The surface we are looking at lies on a response regulator receiver from Polaromonas. The binder covers a mostly helical patch, where a tryptophan and several aliphatic side chains are bordered by acidic residues and short loops.

Here is the target: MFMHLRIYLVEDNPIILEWLAEALEELTDTKVIGSSGSECEACRWLSTHQRSWDVVVVDLWLAQGNGLEVIKHLQPTLAQKVVVLTNYPTPQMRELCMSAGADAFFDKSTELDEFTTFVFEESANHQAWADIEKPLPPGELKAPPRSRKPGHAA

And here is our starting point, a three-helix minibinder: MMEIIREIFRLLREVGNDFLMRFFKHILRRIAGMSEERQARILRRYLRRARRAYREMRRERRRRR

Modelled complex:
Amino acid sequence: MFMHLRIYLVEDNPIILEWLAEALEELTDTKVIGSSGSECEACRWLSTHQRSWDVVVVDLWLAQGNGLEVIKHLQPTLAQKVVVLTNYPTPQMRELCMSAGADAFFDKSTELDEFTTFVFEESANHQAWADIEKPLPPGELKAPPRSRKPGHAA
Amino acid sequence: MMEIIREIFRLLREVGNDFLMRFFKHILRRIAGMSEERQARILRRYLRRARRAYREMRRERRRRR
Repeated sequence: MFMHLRIYLVEDNPIILEWLAEALEELTDTKVIGSSGSECEACRWLSTHQRSWDVVVVDLWLAQGNGLEVIKHLQPTLAQKVVVLTNYPTPQMRELCMSAGADAFFDKSTELDEFTTFVFEESANHQAWADIEKPLPPGELKAPPRSRKPGHAA
Repeated sequence: MMEIIREIFRLLREVGNDFLMRFFKHILRRIAGMSEERQARILRRYLRRARRAYREMRRERRRRR
């Protein structure tokens, strides 16, 4: 049984949104289950579908609203990840996002590889968890490491 | 497959969006280890996306007249 990591995208540029969704699904074995271009829509969907997503990718700059406010409204479990992907990663915004509960923070201009790797590793960890239903080697059945601290801090 | 890649770069150059250009180069690096068939499928999807981006750019230029 194959279990896709479920991703929600918060991005208001529809061209960028399509490119991100295509790349994530092809490169990381994930499923983009929804998206929104506004803070209000994102907050509503994510809170009413709180157990339906595994990763949310948030752009801070939204034409309607603020990605930081989306992060503040989330109550992610330890199995859920909040990832920031933004063009303007100031040290102040990084600190605010981390304090609000982001698990990772990536610069769209310089850290696309790191972002893709993070999601790939999350999807691999998610699949490893699904495979636990089979007999496993005698090793420990821990949740895969959530080892990535949010991206570069100021 | 080189023909598809060239056309995508041509369209992205006309669009003039640094993020999309950088993103496509990132895609090329990531798919390089995949089968030729899979690479071609992915590239054809990105060609469609690049064409859409180009049409949107042209629409905005006409709208400003």

All structures and outcomes are computed rather than measured, with each effect inferred by comparing predicted interfaces. Every mutant is compared with its parent, the best design so far.

## Positions 19 and 42

We begin with glutamate in place of the binder's Phe19 and tyrosine in place of Ile42. Phe19 rests against the target's Ile16, Lys108 and Leu112, and Ile42 against its Glu26. If these mutations are made, binding is likely to be far poorer. No reliable bound structure emerges. Putting a charge among greasy side chains is a plausible cause, though Tyr42 may contribute.

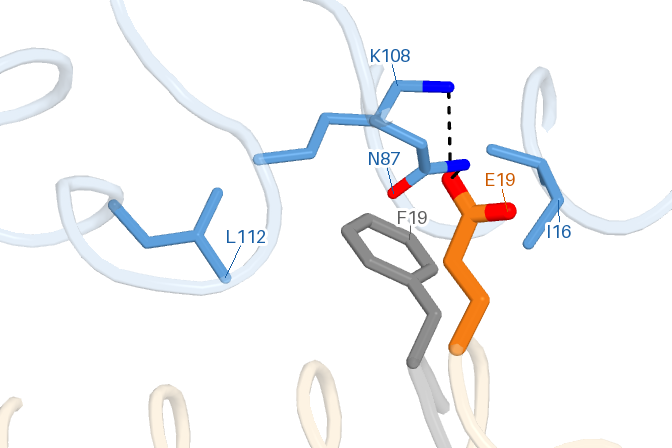
Glutamate in place of Phe19, near the target's Ile16, Lys108 and Leu112, with the old side chain gray, the new one orange and target residues blue. Each close-up shows one of several predicted models, with close polar atoms joined by dashes; the discussion ignores those that don't recur across predictions.

## Positions 30 and 50

Now take tyrosine in place of the binder's Arg30 and valine in place of Ala50. Arg30 lies against the target's Leu27 and Thr116, forms a salt bridge with Asp113, and hydrogen-bonds to that residue's backbone and to Thr117. Ala50 only grazes the target's Trp19. My guess, from the prediction, is that this pair greatly weakens binding. The binder cannot be placed with any certainty. Tyrosine probably cannot reproduce arginine's charged network, but valine could also be at fault.

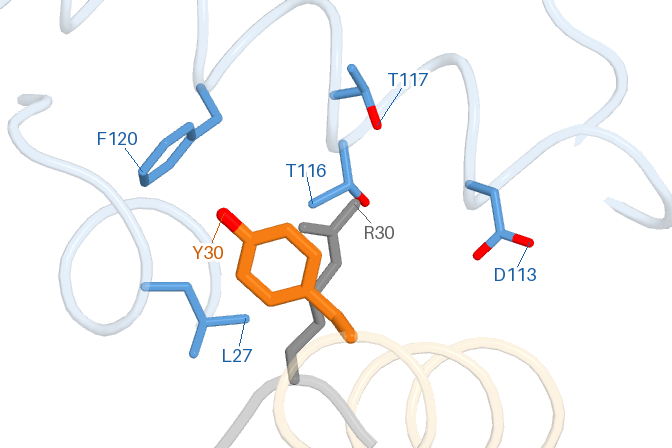
Tyrosine in place of Arg30, with the target's Leu27, Asp113, Thr116 and Thr117.

## Positions 23 and 24

Next come proline in place of the binder's Phe23 and tryptophan in place of Phe24. Phe23 touches the target's Trp19, Leu20, Ala23 and Leu112, while Phe24 just brushes Trp19. Basically, these mutations push predicted binding sharply downward. Again we have no trustworthy complex to inspect. Proline lacks the backbone hydrogen a helix needs and may distort the second helix, although the bulky tryptophan remains a suspect.

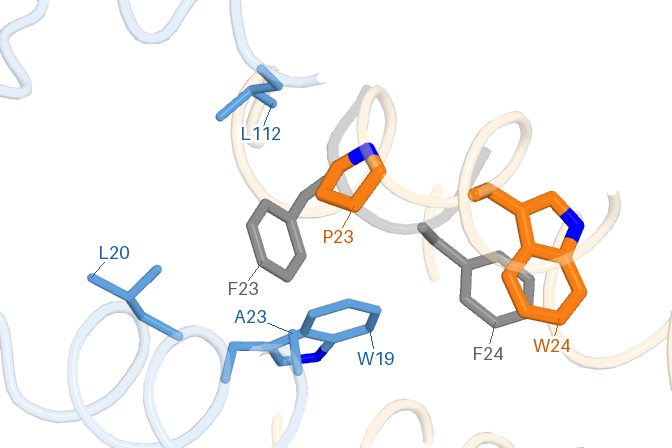
Proline in place of Phe23 and tryptophan in place of Phe24, with the target's Trp19, Leu20, Ala23 and Leu112.

## Positions 19 and 30

Here we put glutamine in place of the binder's Phe19, beside the target's Ile16 and Leu112, and threonine in place of Arg30, the partner of its Asp113. This variant is expected to leave the binder much less able to bind the target. Gln19 finds hydrogen bonds to the target's Asn87 and Lys108 backbone but loses Leu112, and Thr30 reaches only Leu27. The new bonds apparently cannot repay the combined loss of hydrophobic contact and arginine's network.

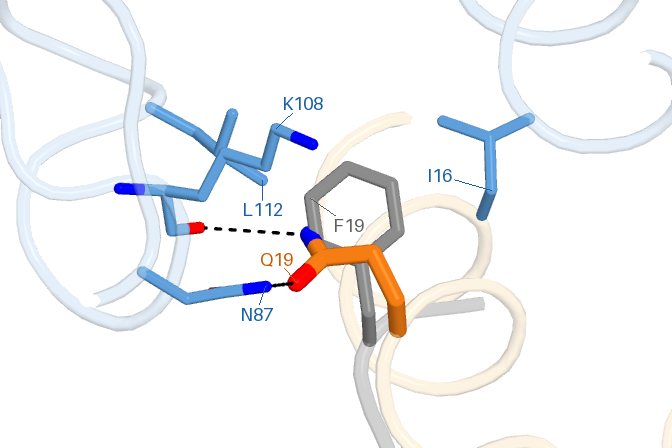
Glutamine in place of Phe19, with the target's Ile16, Asn87, Lys108 and Leu112.

## Positions 34 and 42

Consider phenylalanine in place of both Met34 and Ile42 of the binder. Met34, in a loop, skims the target's Glu26 and Leu27, and Ile42 leans on Glu26. With these mutations, binding is likely to be poorer. Phe34 meets the target's Leu27, and Phe42 spreads across Glu22, Ala23 and Glu26. However, the binder's Tyr46 loses its hydrogen bond to the Ala23 backbone, and its Arg52 loses some contact with Glu18. Perhaps the extra bulk unsettles the third helix.

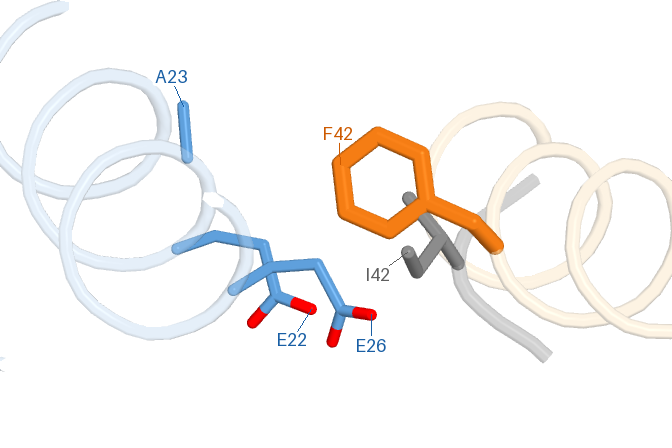
Phenylalanine in place of Ile42, with the target's Glu22, Ala23 and Glu26.

## Position 49

This mutant has threonine in place of the binder's Arg49, which lies against the target's Trp19 and forms salt bridges with Glu18 and Glu22. My expectation is that it weakens binding. Thr49 gains a hydrogen bond to Trp19, but the salt bridges disappear, as does the one between the binder's Arg45 and Glu22. A short, neutral side chain seems to serve these acids poorly.

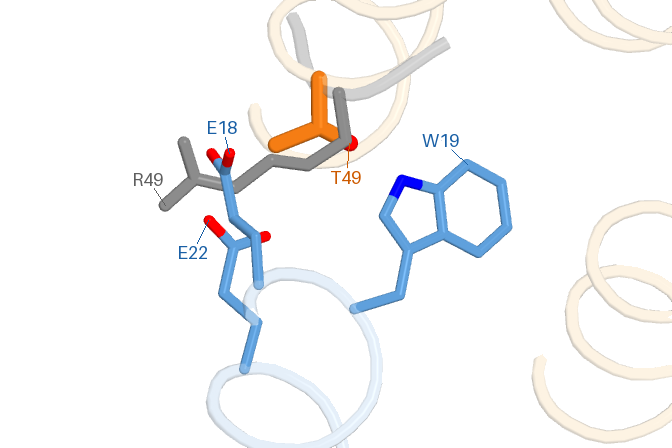
Threonine in place of Arg49, with the target's Glu18, Trp19 and Glu22.

## Position 23

Now we put leucine in place of the binder's Phe23, the ring among the target's Trp19, Leu20, Ala23 and Leu112. Basically, this pushes predicted binding upward, and the mutant becomes the parent. Leu23 itself touches less, mainly Trp19, but the binder's Leu20 now reaches the target's Ile16, and its Ala50 settles against Trp19. A smaller hydrophobic residue that favors helices may let its neighbors sit closer.

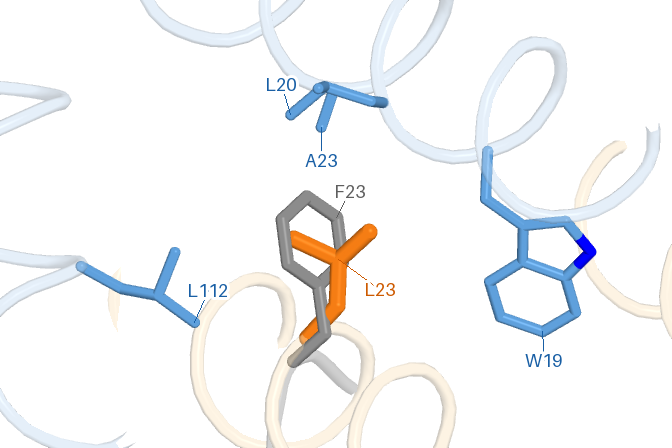
Leucine in place of Phe23, with the target's Trp19, Leu20, Ala23 and Leu112.

## Positions 49 and 56

We try histidine in place of the binder's Arg49, which bridges the target's Glu18 and Glu22, and valine in place of Glu56, which has no consistent partner. In the modelling, this variant leaves the binder better able to bind the target, so both mutations carry forward. His49 hydrogen-bonds to the target's Glu18 and touches Trp19 and Glu22, while Val56 meets Ile15. Valine adds hydrophobic contact and removes a negative charge near an acidic surface, but either mutation could account for the gain.

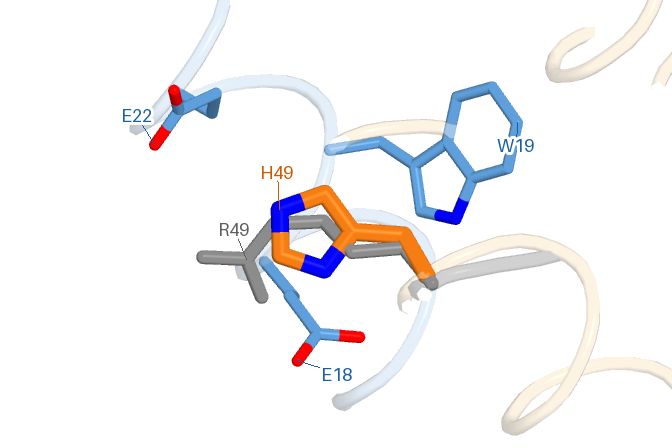
Histidine in place of Arg49, with the target's Glu18, Trp19 and Glu22.

## Positions 20 and 52

Next is methionine in place of the binder's Leu20, with histidine in place of Arg52. Leu20 nestles against the target's Ile15, Ile16 and Trp19, and Arg52 touches Ile15 and pairs with Glu18. If we make these mutations, binding is likely to be much poorer. Met20 keeps the same partners, but His52 loses the salt bridge, and the binder's Arg38 loses one with the target's Glu26. Weaker charge pairing may matter, as may methionine's greater flexibility.

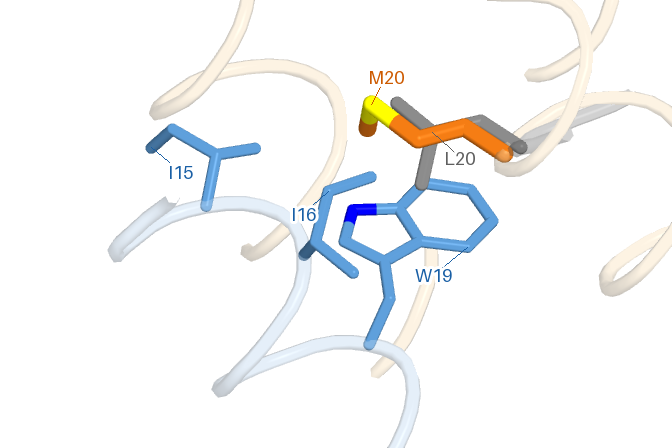
Methionine in place of Leu20, with the target's Ile15, Ile16 and Trp19.

## Positions 45 and 46

Take lysine in place of the binder's Arg45 and phenylalanine in place of Tyr46. Arg45 pairs with the target's Glu22 and Glu26, while Tyr46 touches Trp19 and Glu22 and hydrogen-bonds to the backbone of Trp19 and Ala23. My reading of the prediction is that this strengthens binding, and we have a new parent. Lys45 keeps the salt bridges, Phe46 lies against Trp19, Glu22 and Ala23, and the binder's His49 gains a hydrogen bond to Glu22. This spot may suit a nonpolar ring better than a buried hydroxyl.

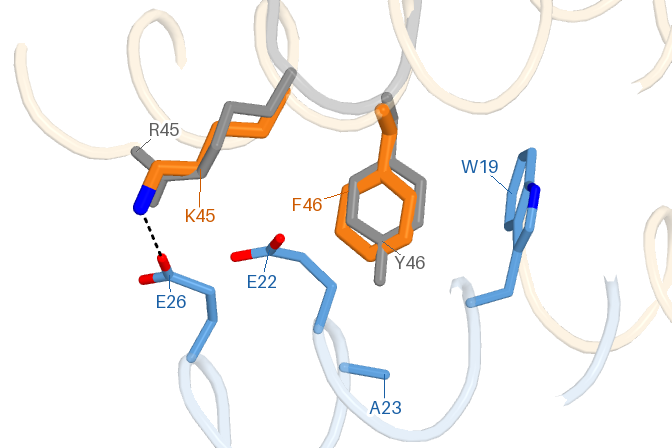
Phenylalanine in place of Tyr46 and lysine in place of Arg45, with the target's Trp19, Glu22, Ala23 and Glu26.

## Position 45

Now arginine goes back in place of the binder's Lys45, between the target's Glu22 and Glu26. Basically, predicted binding goes nowhere, and the parent stays. The salt bridges persist, though the binder's His49 loses its hydrogen bond to Glu22. Either positive residue seems to serve, which points to Phe46 as the source of the previous gain.

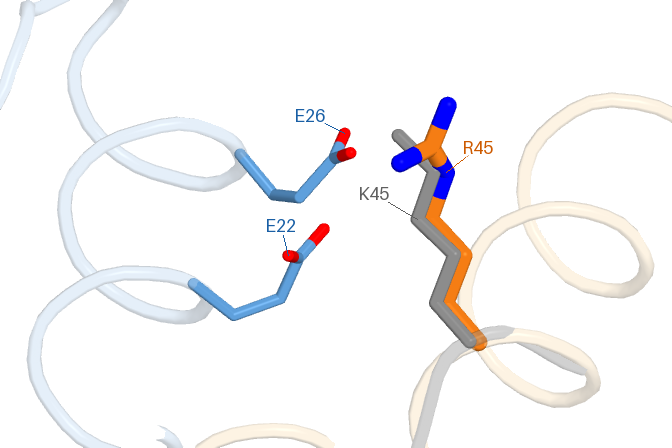
Arginine in place of Lys45, with the target's Glu22 and Glu26.

## Positions 34 and 46

Here we have tyrosine in place of the binder's Met34, at the fringe near the target's Glu26, and leucine in place of Phe46, which covers its Trp19, Glu22 and Ala23. This variant is predicted to leave the binder about as able to bind, so we keep the parent. Tyr34 hydrogen-bonds to the Glu26 backbone, and Leu46 retains Trp19 and Glu22 but loses Ala23. Both may be tolerated, or a gain may cancel a loss.

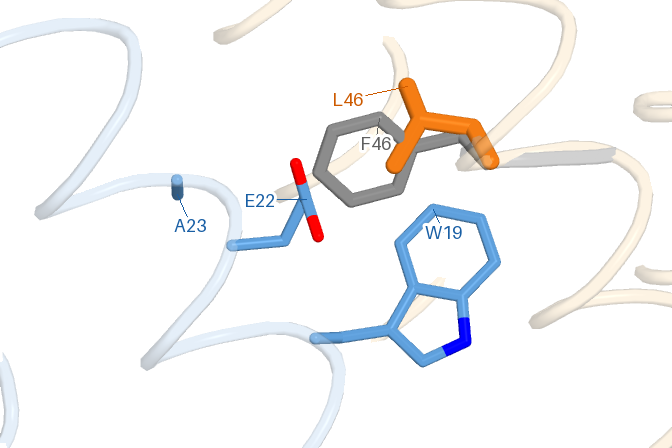
Leucine in place of Phe46, with the target's Trp19, Glu22 and Ala23.

## Position 49 again

We return arginine in place of the binder's His49, which touches the target's Trp19 and hydrogen-bonds to Glu18 and Glu22. If this mutation is made, binding is likely to be comparable, and histidine stays. Arginine engages the same acids through salt bridges. Reaching them, which threonine does less well, seems more important than formal charge. This also hints that Val56 drove the gain it shared with histidine.

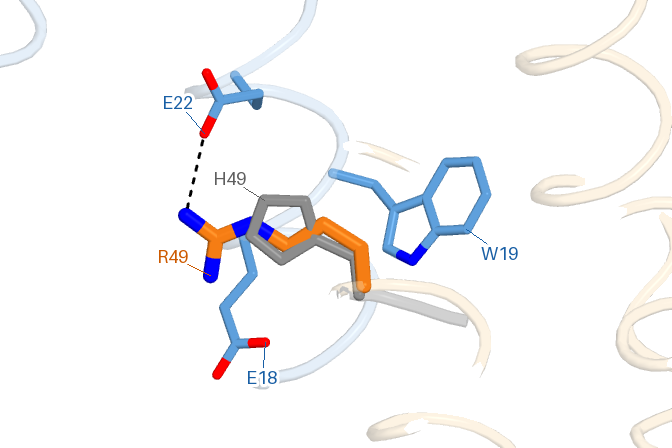
Arginine in place of His49, with the target's Glu18, Trp19 and Glu22.

## Positions 22 and 26

Next come tyrosine in place of the binder's Arg22 and methionine in place of His26. Arg22 touches the target's Ser109, and His26 touches Leu112 and Asp113 and hydrogen-bonds to Thr116. My guess from the modelling is that binding is essentially unchanged, so the parent stands. Tyr22 hydrogen-bonds to the target's backbone from Thr110 to Leu112, while Met26 keeps histidine's neighbors without its hydrogen bond. The binder's Leu20 loses the target's Ile15, so gains and losses may balance.

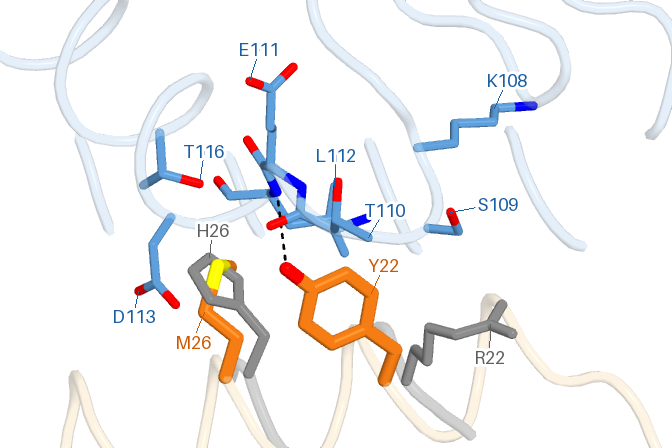
Tyrosine in place of Arg22 and methionine in place of His26, with the target's Ser109, Thr110, Leu112, Asp113 and Thr116.

## Positions 12 and 20

Now try phenylalanine in place of the binder's Leu12 and tyrosine in place of Leu20. Both leucines touch the target's Trp19, and Leu20 also meets Ile15 and Ile16. Basically, the pair pushes computed binding steeply downward. Phe12 still touches Trp19, but Tyr20 does not, and the binder's His49 lets go of the target's Glu18. The larger rings may crowd the space around the tryptophan.

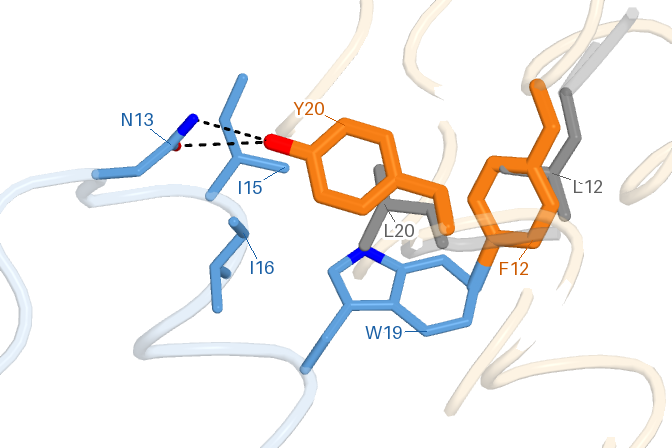
Tyrosine in place of Leu20 and phenylalanine in place of Leu12, with the target's Ile15, Ile16 and Trp19.

## Position 8

This mutant has valine in place of the binder's Ile8, a first-helix residue in glancing contact with the target's Trp19. The variant is expected to leave the binder just as able to bind, and we retain the parent. Valine is equally peripheral, so the missing carbon probably matters little.

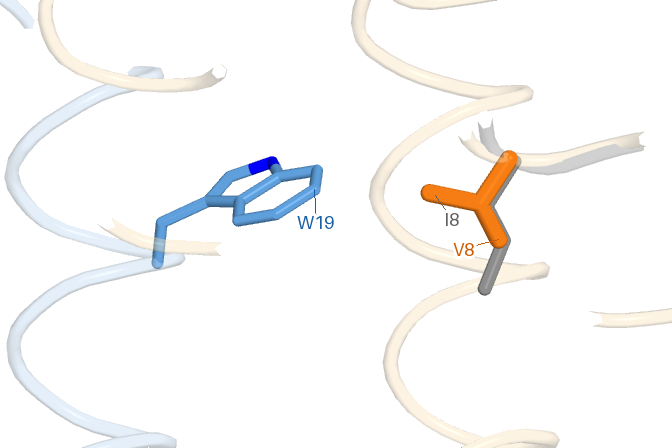
Valine in place of Ile8, with the target's Trp19.

## Position 22

We put serine in place of the binder's Arg22, beside the target's Ser109. With this mutation, binding is likely to be similar, and the parent remains. Serine only skims Ser109 and Leu112. Since the mutant carrying tyrosine here also fares about the same, this position seems to contribute little.

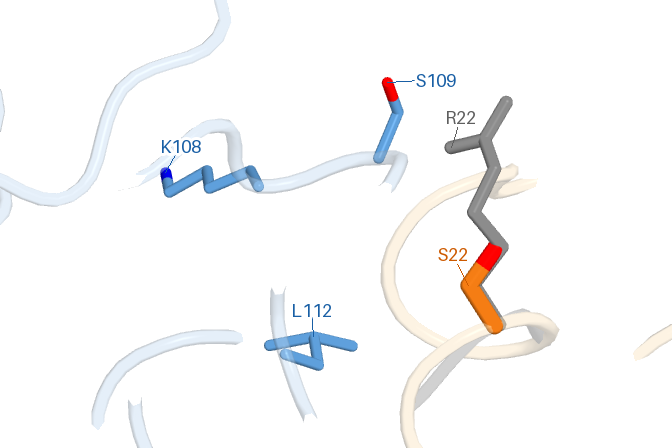
Serine in place of Arg22, with the target's Lys108, Ser109 and Leu112.

## Positions 20 and 52 again

Consider threonine in place of the binder's Leu20, which touches the target's Ile15, Ile16 and Trp19, and lysine in place of Arg52, which meets Ile15 and Glu18. My prediction is that this weakens binding. Thr20 holds only Trp19, and Lys52 keeps the Glu18 salt bridge but leaves Ile15. Reduced cover over the target's isoleucines is a likely reason, and both mutations contribute to it.

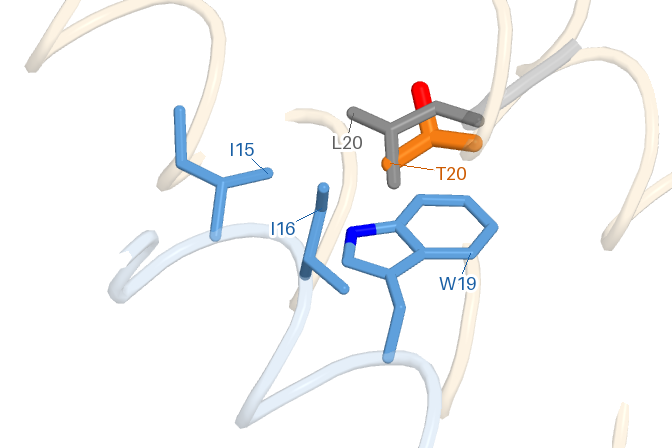
Threonine in place of Leu20, with the target's Ile15, Ile16 and Trp19.

## Position 29

Here glutamate goes in place of the binder's Arg29, which forms a salt bridge with the target's Asp113. Basically, predicted binding holds level, and the parent is kept. Glu29 finds no lasting partner. The bridge may be dispensable because the binder's Arg30 still engages Asp113.

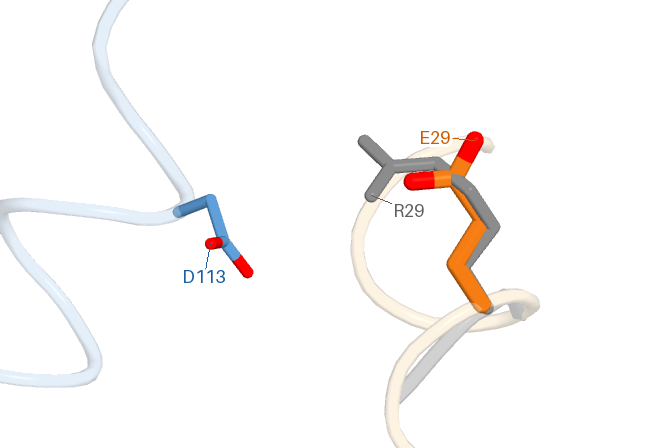
Glutamate in place of Arg29, with the target's Asp113.

## The design and its target

The best design overall carries Leu23, Lys45, Phe46, His49 and Val56. Its interface is modelled with confidence, and its predicted binding is far better than that of our starting point.

Its sequence is: MMEIIREIFRLLREVGNDFLMRLFKHILRRIAGMSEERQARILRKFLRHARRAYRVMRRERRRRR

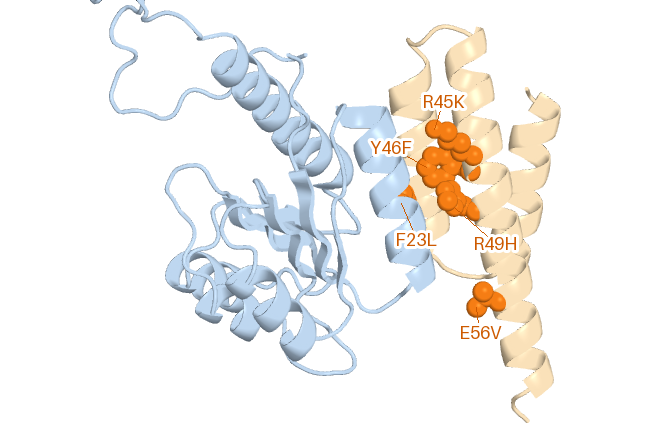
The whole final complex, with the target pale blue, the binder pale orange and side chains that differ from the start as orange spheres.

So what does this target want? The predictions favor well-fitted hydrophobic side chains around its Trp19, Ile15, Ile16 and Leu112. On the binder, that means phenylalanine at 19, leucine at 12, 20 and 23, a nonpolar residue at 46, and probably valine at 56.

Around that center, they favor partners for the target's acids: binder Arg30 for Asp113, lysine or arginine at 45 for Glu22 and Glu26, histidine or arginine at 49 for Glu18 and Glu22, and Arg52 for Glu18. Binder positions 8, 22 and 29 look tolerant.

They disfavor a short residue at 49 and, with the caution that these mutations come in pairs, polar residues at 19, replacing Leu20 or Arg30, proline in the second helix, and aromatic bulk at 42. On this surface, fit appears to matter more than simply adding contacts.